The target is an ArsR family transcriptional regulator from the Terrabacteria group: MDTTTFSALAEPNRLQIVELLMGGPLSVGDIAEQLSLKQPQASKHLRVLLEAGLVEVQAEANRRHYGLRMEPLREMDEWLDSYRRIWNERYDNLDRYLAFLQSDPKDNH

The starting binder is a nanobody: QLQLVESGGGLVQAGGSMRLSCAASWNIGLYIMGWHRQAPGKQRELVAKIYDDDTDYADSVKGRFTISRDNTKNTVYLQMNSLKVEDTAVYYCAASFRLFLSEHWGQGTQVTVSS

Folding the sequences together gives this model.
């Protein structure tokens, strides 16, 4: 898994931008307005997302629109899904152990 | 912004069928989509979920309910057959994608099964 992709998403505003773009392409002005960011702030975040391959510029008349590239997100989701199976197995074992240690009053009361 | 709108609920006689729809305003292709229900006085429970082509159902509805999706319309369906009075509940559509740590919920649609 490319750490550049994870680094790009390790910032709250960039996560919000990515989820916002799930609804379709937006201009920097639209993104800034909807997230209550100043436009230079939103532009810097979009540059990071662009360099990480998470967004792409889409042609519009006199304005740039940024669209989401879904493939990197699908790859990240598939990578996390493999860890989720591992964690679910460990979580089930730990959950059983913690339930044993923290069990309700036993019948022996 | 990101909205889920349920439709298709109503009154139906026991043994009947009903189809619920959930329209999303965004691309739900990477989302785990699900139907939950809450009967009066009970906690909300998962009914069915779908991710890609993988489906999972609560034991109480297996064989009677079918979840499906149409990615071209960003819509998820719940086909409910052989309805029972105990299926009476408000049905909620939900969407989840683990990278965002957020859940999106619809407003709910009432399903009432009369005997």
């Amino acid at each position: 898994m490319d750490t550049t992709t994870f680094s790009a998403l390790a910032e709250p505003n960039r996560l919000q931008i990515v989820e916002l773009l799930m609804g379709g392409p937006l201009s920097v002005g639209d993104i800034a307005e909807q997230l209550s960011l100043k436009q230079p702030q939103a532009s810097k975040h979009l540059r990071v997302l662009l360099e990480a391959g998470l967004v792409e510029v889409q042609a519009e008349a006199n304005r740039r629109h940024y669209g989401l590239r879904m493939e990197p997100l699908r790859e990240m989701d598939e990578w996390l899904d493999s860890y989720r199976r591992i964690w679910n197995e460990r979580y089930d074992n730990l959950d059983r152990y913690l339930a044993f240690l923290q069990s309700d009053p036993k019948d022996n009361h | 912004q990101l909205q889920l709108v349920e439709s298709g609920g109503g009154l139906v006689q026991a043994g009947g069928s009903m189809r619920l729809s959930c329209a999303a305003s965004w691309n739900i292709g990477l989302y785990i989509m699900g139907w939950h229900r809450q009967a009066p006085g009970k906690q909300r429970e998962l009914v069915a979920k779908i991710y890609d082509d993988d489906t999972d159902y609560a034991d109480s509805v297996k064989g009677r309910f079918t979840i499906s999706r149409d990615n071209t319309k960003n819509t998820v369906y719940l086909q409910m057959n052989s309805l029972k009075v105990e299926d009476t509940a408000v049905y909620y559509c939900a969407a989840s994608f683990r990278l965002f740590l957020s859940e999106h919920w619809g407003q709910g649609t009432q399903v009432t099964v009369s005997s």

The site is largely helical, with a hydrophobic stretch (L15, V18, M22, M70, L73, M76, L80) among the charged side chains of E19, R74 and D77. The nanobody meets it mainly through CDR1 and CDR3. Residues are numbered sequentially along each chain, without an antibody scheme. Every structure and outcome here is predicted, and none has been measured.

Binder W26, in CDR1, rests against target M22. What does W26R do?

Result: The edit is computed to be unfavorable, and no reliable pose emerges. Arginine probably replaces the broad, nonpolar indole poorly beside a methionine. The starting design remains the current lead.

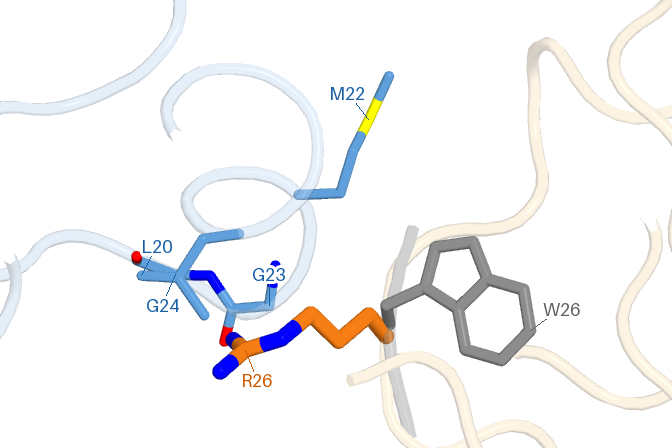
W26R is laid onto the earlier pose near target L20, M22, G23 and G24, with the old side chain gray, the new one orange and target residues blue. These views use one predicted model apiece and draw its polar contacts as dashes; the text follows the consensus of the predictions, so the two can differ.

Binder G29, also in CDR1, has no lasting contact with the target. How does G29E fare?

Result: It is predicted to strengthen binding greatly, and this design becomes the current lead. E29 lies against target R74 and forms a salt bridge with it, the likely source of the gain. The pose shifts too: binder L30 reaches target D77, while binder F100 trades target E19 and M22 for L9.

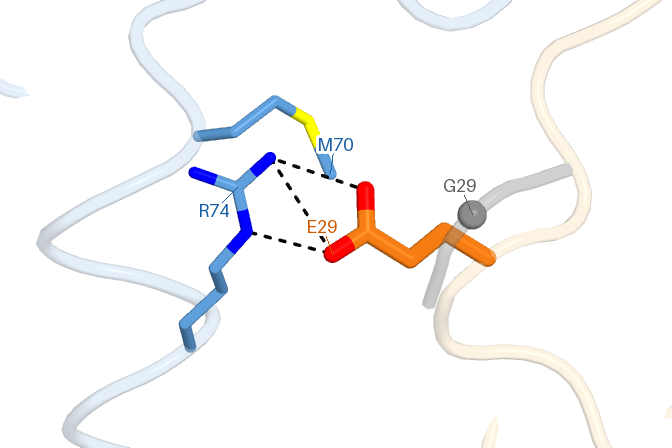
G29E is shown with target M70 and R74.

With E29 in place, binder W26 still touches target M22. What does W26R do in this setting?

Result: The predicted effect is strongly negative, with no dependable pose. The salt bridge apparently cannot make up for losing the tryptophan.

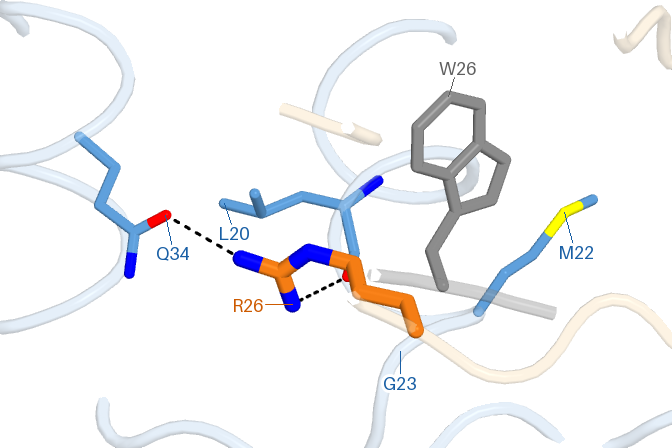
W26R is shown with target L20, M22, G23 and Q34.

In CDR3, binder S102 hydrogen-bonds to target E19. What follows from S102Y?

Result: This design is computed to be highly unfavorable and cannot be placed on the target with confidence. Tyrosine keeps a hydroxyl but carries it at the end of a bulky ring, plausibly too far out for the bond that serine makes.

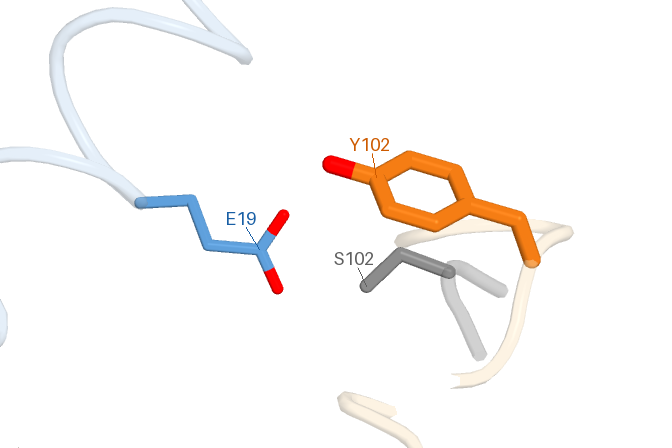
S102Y is laid onto the earlier pose beside target E19.

Binder E29 leans on target R74 and pairs with its charge. What happens with E29W?

Result: Binding is predicted to weaken sharply, and the pose is uncertain. Tryptophan can stack on arginine, but here it gives up the charge pair and may also be too large.

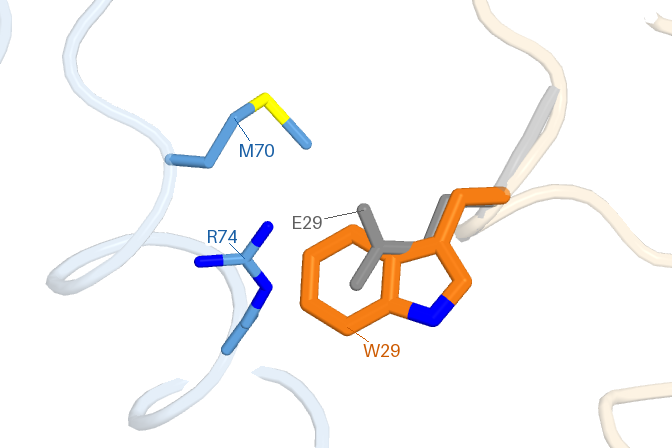
E29W is laid onto the earlier pose near target M70 and R74.

Binder D56, in CDR2, makes no consistent contact with the target. What comes of lengthening it with D56E?

Result: The predicted effect is neutral, so the current lead stays. E56 finds no steady partner either, although the pose shifts and binder H104 settles against target E19.

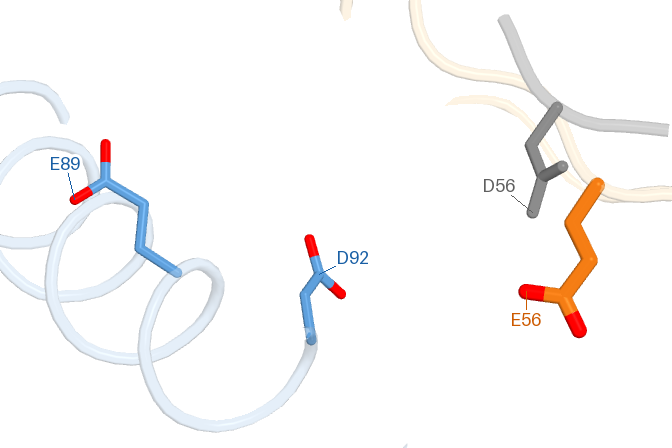
D56E is shown with target E89 and D92.

What about reversing the charge of that same unengaged binder residue, with D56R?

Result: Predicted binding is about the same, and the edit is not kept. The pose moves, but R56 remains without a stable contact. Tolerance of either charge suggests that this position lies outside the working interface.

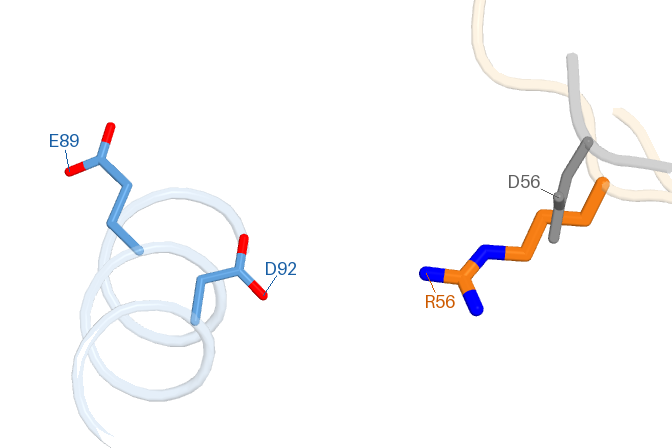
D56R is shown with target E89 and D92.

Binder W26 touches target M22, and binder S102 bonds to target E19. How do W26L and S102R fare together?

Result: The pair is computed to be very unfavorable and yields no trustworthy pose. Leucine offers less surface than tryptophan, and arginine may be too long for serine's place despite complementing E19 in charge. The blame cannot be assigned to either edit alone.

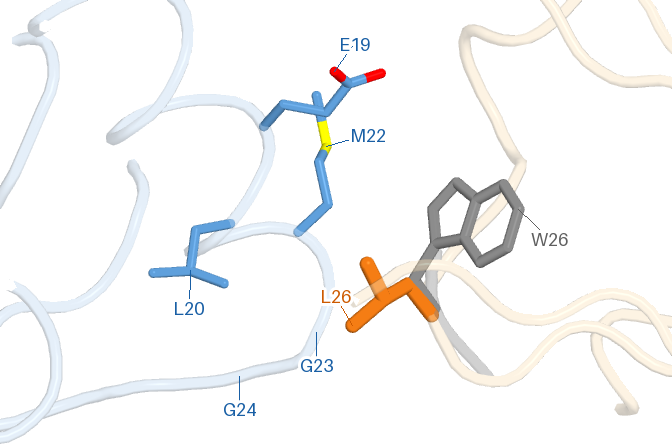
W26L is laid onto the earlier pose near target E19, L20, M22, G23 and G24.

Binder Y51, in CDR2, hydrogen-bonds to target D77. What is the effect of Y51W?

Result: The edit is computed to be roughly neutral, and the current lead keeps tyrosine. W51 touches target P105 instead, and in the shifted pose binder R98 and L99 lose their packing against target D81 and L80, respectively. The hydrogen bond seems dispensable, or else the new contact offsets its loss.

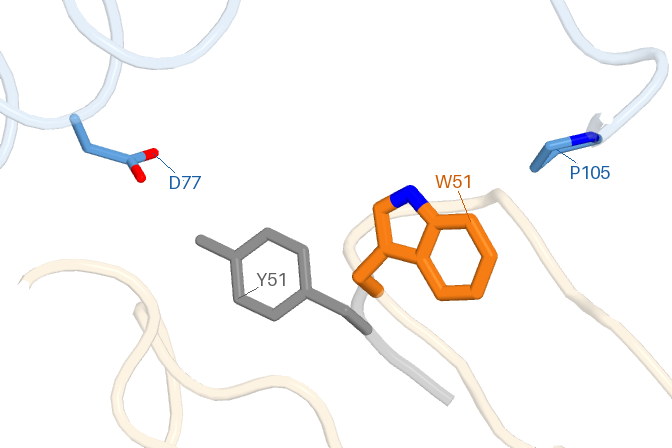
Y51W is shown with target D77 and P105.

Binder E29 has both packing and a salt bridge with target R74. What if E29D shortens it by a carbon?

Result: The predicted effect is negative. D29 keeps the salt bridge but loses the packing, and as the pose shifts, binder R98 stops resting on target D81. Charge alone seems insufficient, with glutamate's extra length probably letting it lie along the arginine.

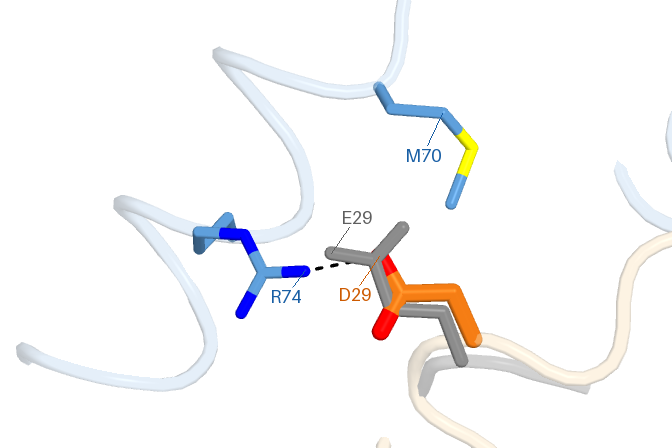
E29D is shown with target M70 and R74.

The backbone of binder N27, in CDR1, hydrogen-bonds to the backbone of target M22. Where does N27P leave the design?

Result: It is predicted to weaken binding. P27 only grazes M22. In the altered pose, binder F97 reaches target L73, and binder R98 bonds to the backbone of target D77 while losing its packing on D81. Proline lacks an amide hydrogen and restricts the loop, either of which could cost the bond to M22.

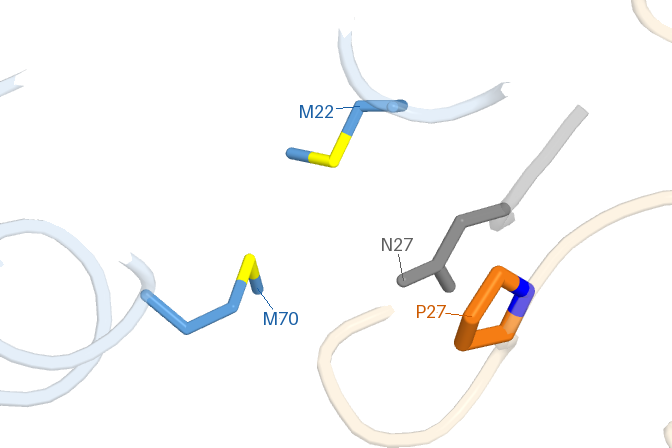
N27P is shown with target M22 and M70.

Binder F97, in CDR3, sits against target M22. How does F97V compare?

Result: This edit is computed to be unfavorable. The pose shifts, and V97 is left with only a glancing contact to target E19. Valine is hydrophobic but probably too short to reach the methionine.

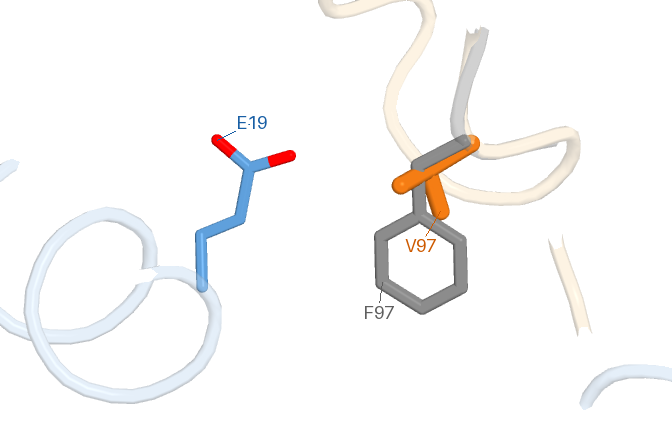
F97V is shown near target E19, with the old binder laid onto the new pose.

Further along CDR3, binder F100 contacts target L9 and L15. What does F100L bring?

Result: The predicted effect is positive, making this design the current lead. L100 nestles against target L15, V18 and E19. As the pose adjusts, binder R98 gains target L80 and a bond to the D77 backbone, binder H104 presses on target E19, and binder L30 leaves target D77. The smaller, branched leucine may fit this helical surface better than a flat ring.

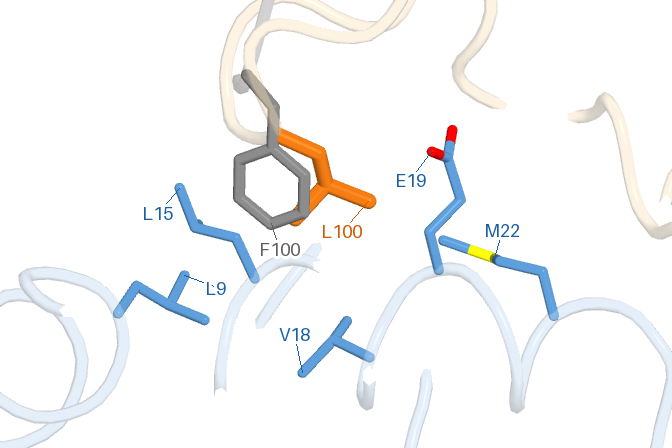
F100L is shown with target L9, L15, V18, E19 and M22.

Binder E29 still lies along target R74 in a salt bridge. What happens with E29I?

Result: Binding is predicted to weaken. I29 merely brushes target M70 and R74. Taken with glycine, tryptophan and aspartate, this suggests that the position needs both negative charge and reach.

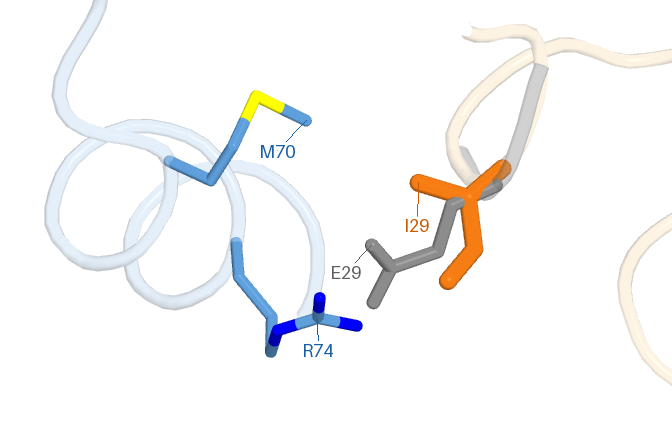
E29I is shown with target M70 and R74.

Binder I32, in CDR1, has no settled contact. Binder R98, in CDR3, forms salt bridges with target D77 and D81, bonds to the D77 backbone, touches L80 and sits near the like charge of R84. What do I32T and R98W do together?

Result: The pair is computed to be favorable, and both edits join the current lead. T32 hydrogen-bonds to target N88 and lies against N88 and Y91, while W98 meets target Y83 and W87. Aromatic packing, a new polar bond and relief of charge repulsion may outweigh the lost salt bridges, but neither edit is tested alone.

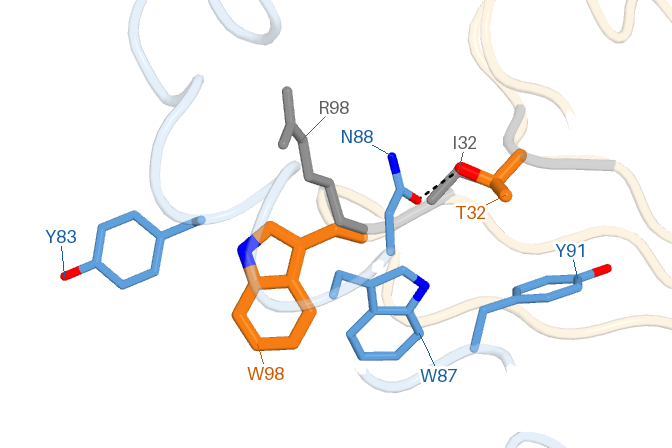
R98W and I32T are shown with target Y83, W87, N88 and Y91, with the old binder laid onto the new pose.

Binder M33, in CDR1, makes only faint contact with target Y91. What comes of M33W?

Result: The predicted effect is negative, so methionine stays. W33 touches Y91 just as faintly, and the contacts do not explain the loss.

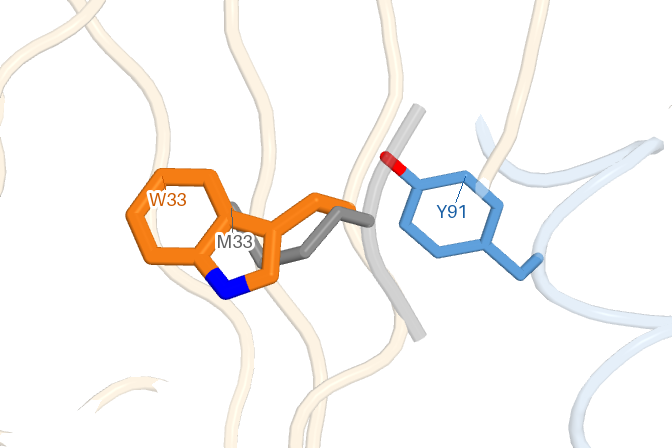
M33W is shown with target Y91.

The best design overall carries G29E, I32T, R98W and F100L. It is predicted to bind far better than the start, with moderate confidence in its modelled interface. Its sequence is: QLQLVESGGGLVQAGGSMRLSCAASWNIELYTMGWHRQAPGKQRELVAKIYDDDTDYADSVKGRFTISRDNTKNTVYLQMNSLKVEDTAVYYCAASFWLLLSEHWGQGTQVTVSS

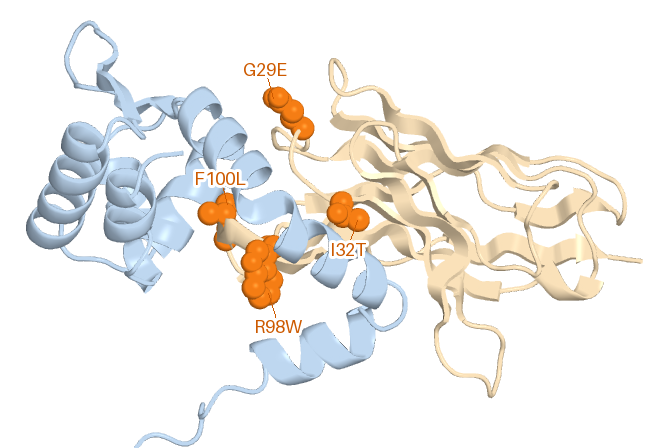
The final complex has the target in pale blue and the binder in pale orange, with side chains that differ from the start as orange spheres.

What, then, does this target want from a binder? In CDR1, the predictions favor glutamate at 29 for target R74, beside a leucine at 30 covering target M70 and L73. Around target M22, they favor large aromatic side chains at binder 26 and 97, and a residue at 27 that preserves the backbone hydrogen bond. Near target V18 and E19, they favor leucine at binder 100 and a small hydrogen-bond donor at 102, with binder Y31 and H104 also bonding to E19.

Threonine at binder 32 and tryptophan at 98 are favored as a pair, engaging target Y83, W87, N88 and Y91. In the final model, the binder's framework extends that contact, with H36 and L46 on target Y91 and W105 on target L94 and L98.

Binder 56 tolerates either charge, and 51 accepts tryptophan, without predicted gain. The predictions argue against arginine at 26, proline at 27, a shorter or uncharged residue at 29, tryptophan at 33, valine at 97 and a bulky tyrosine at 102.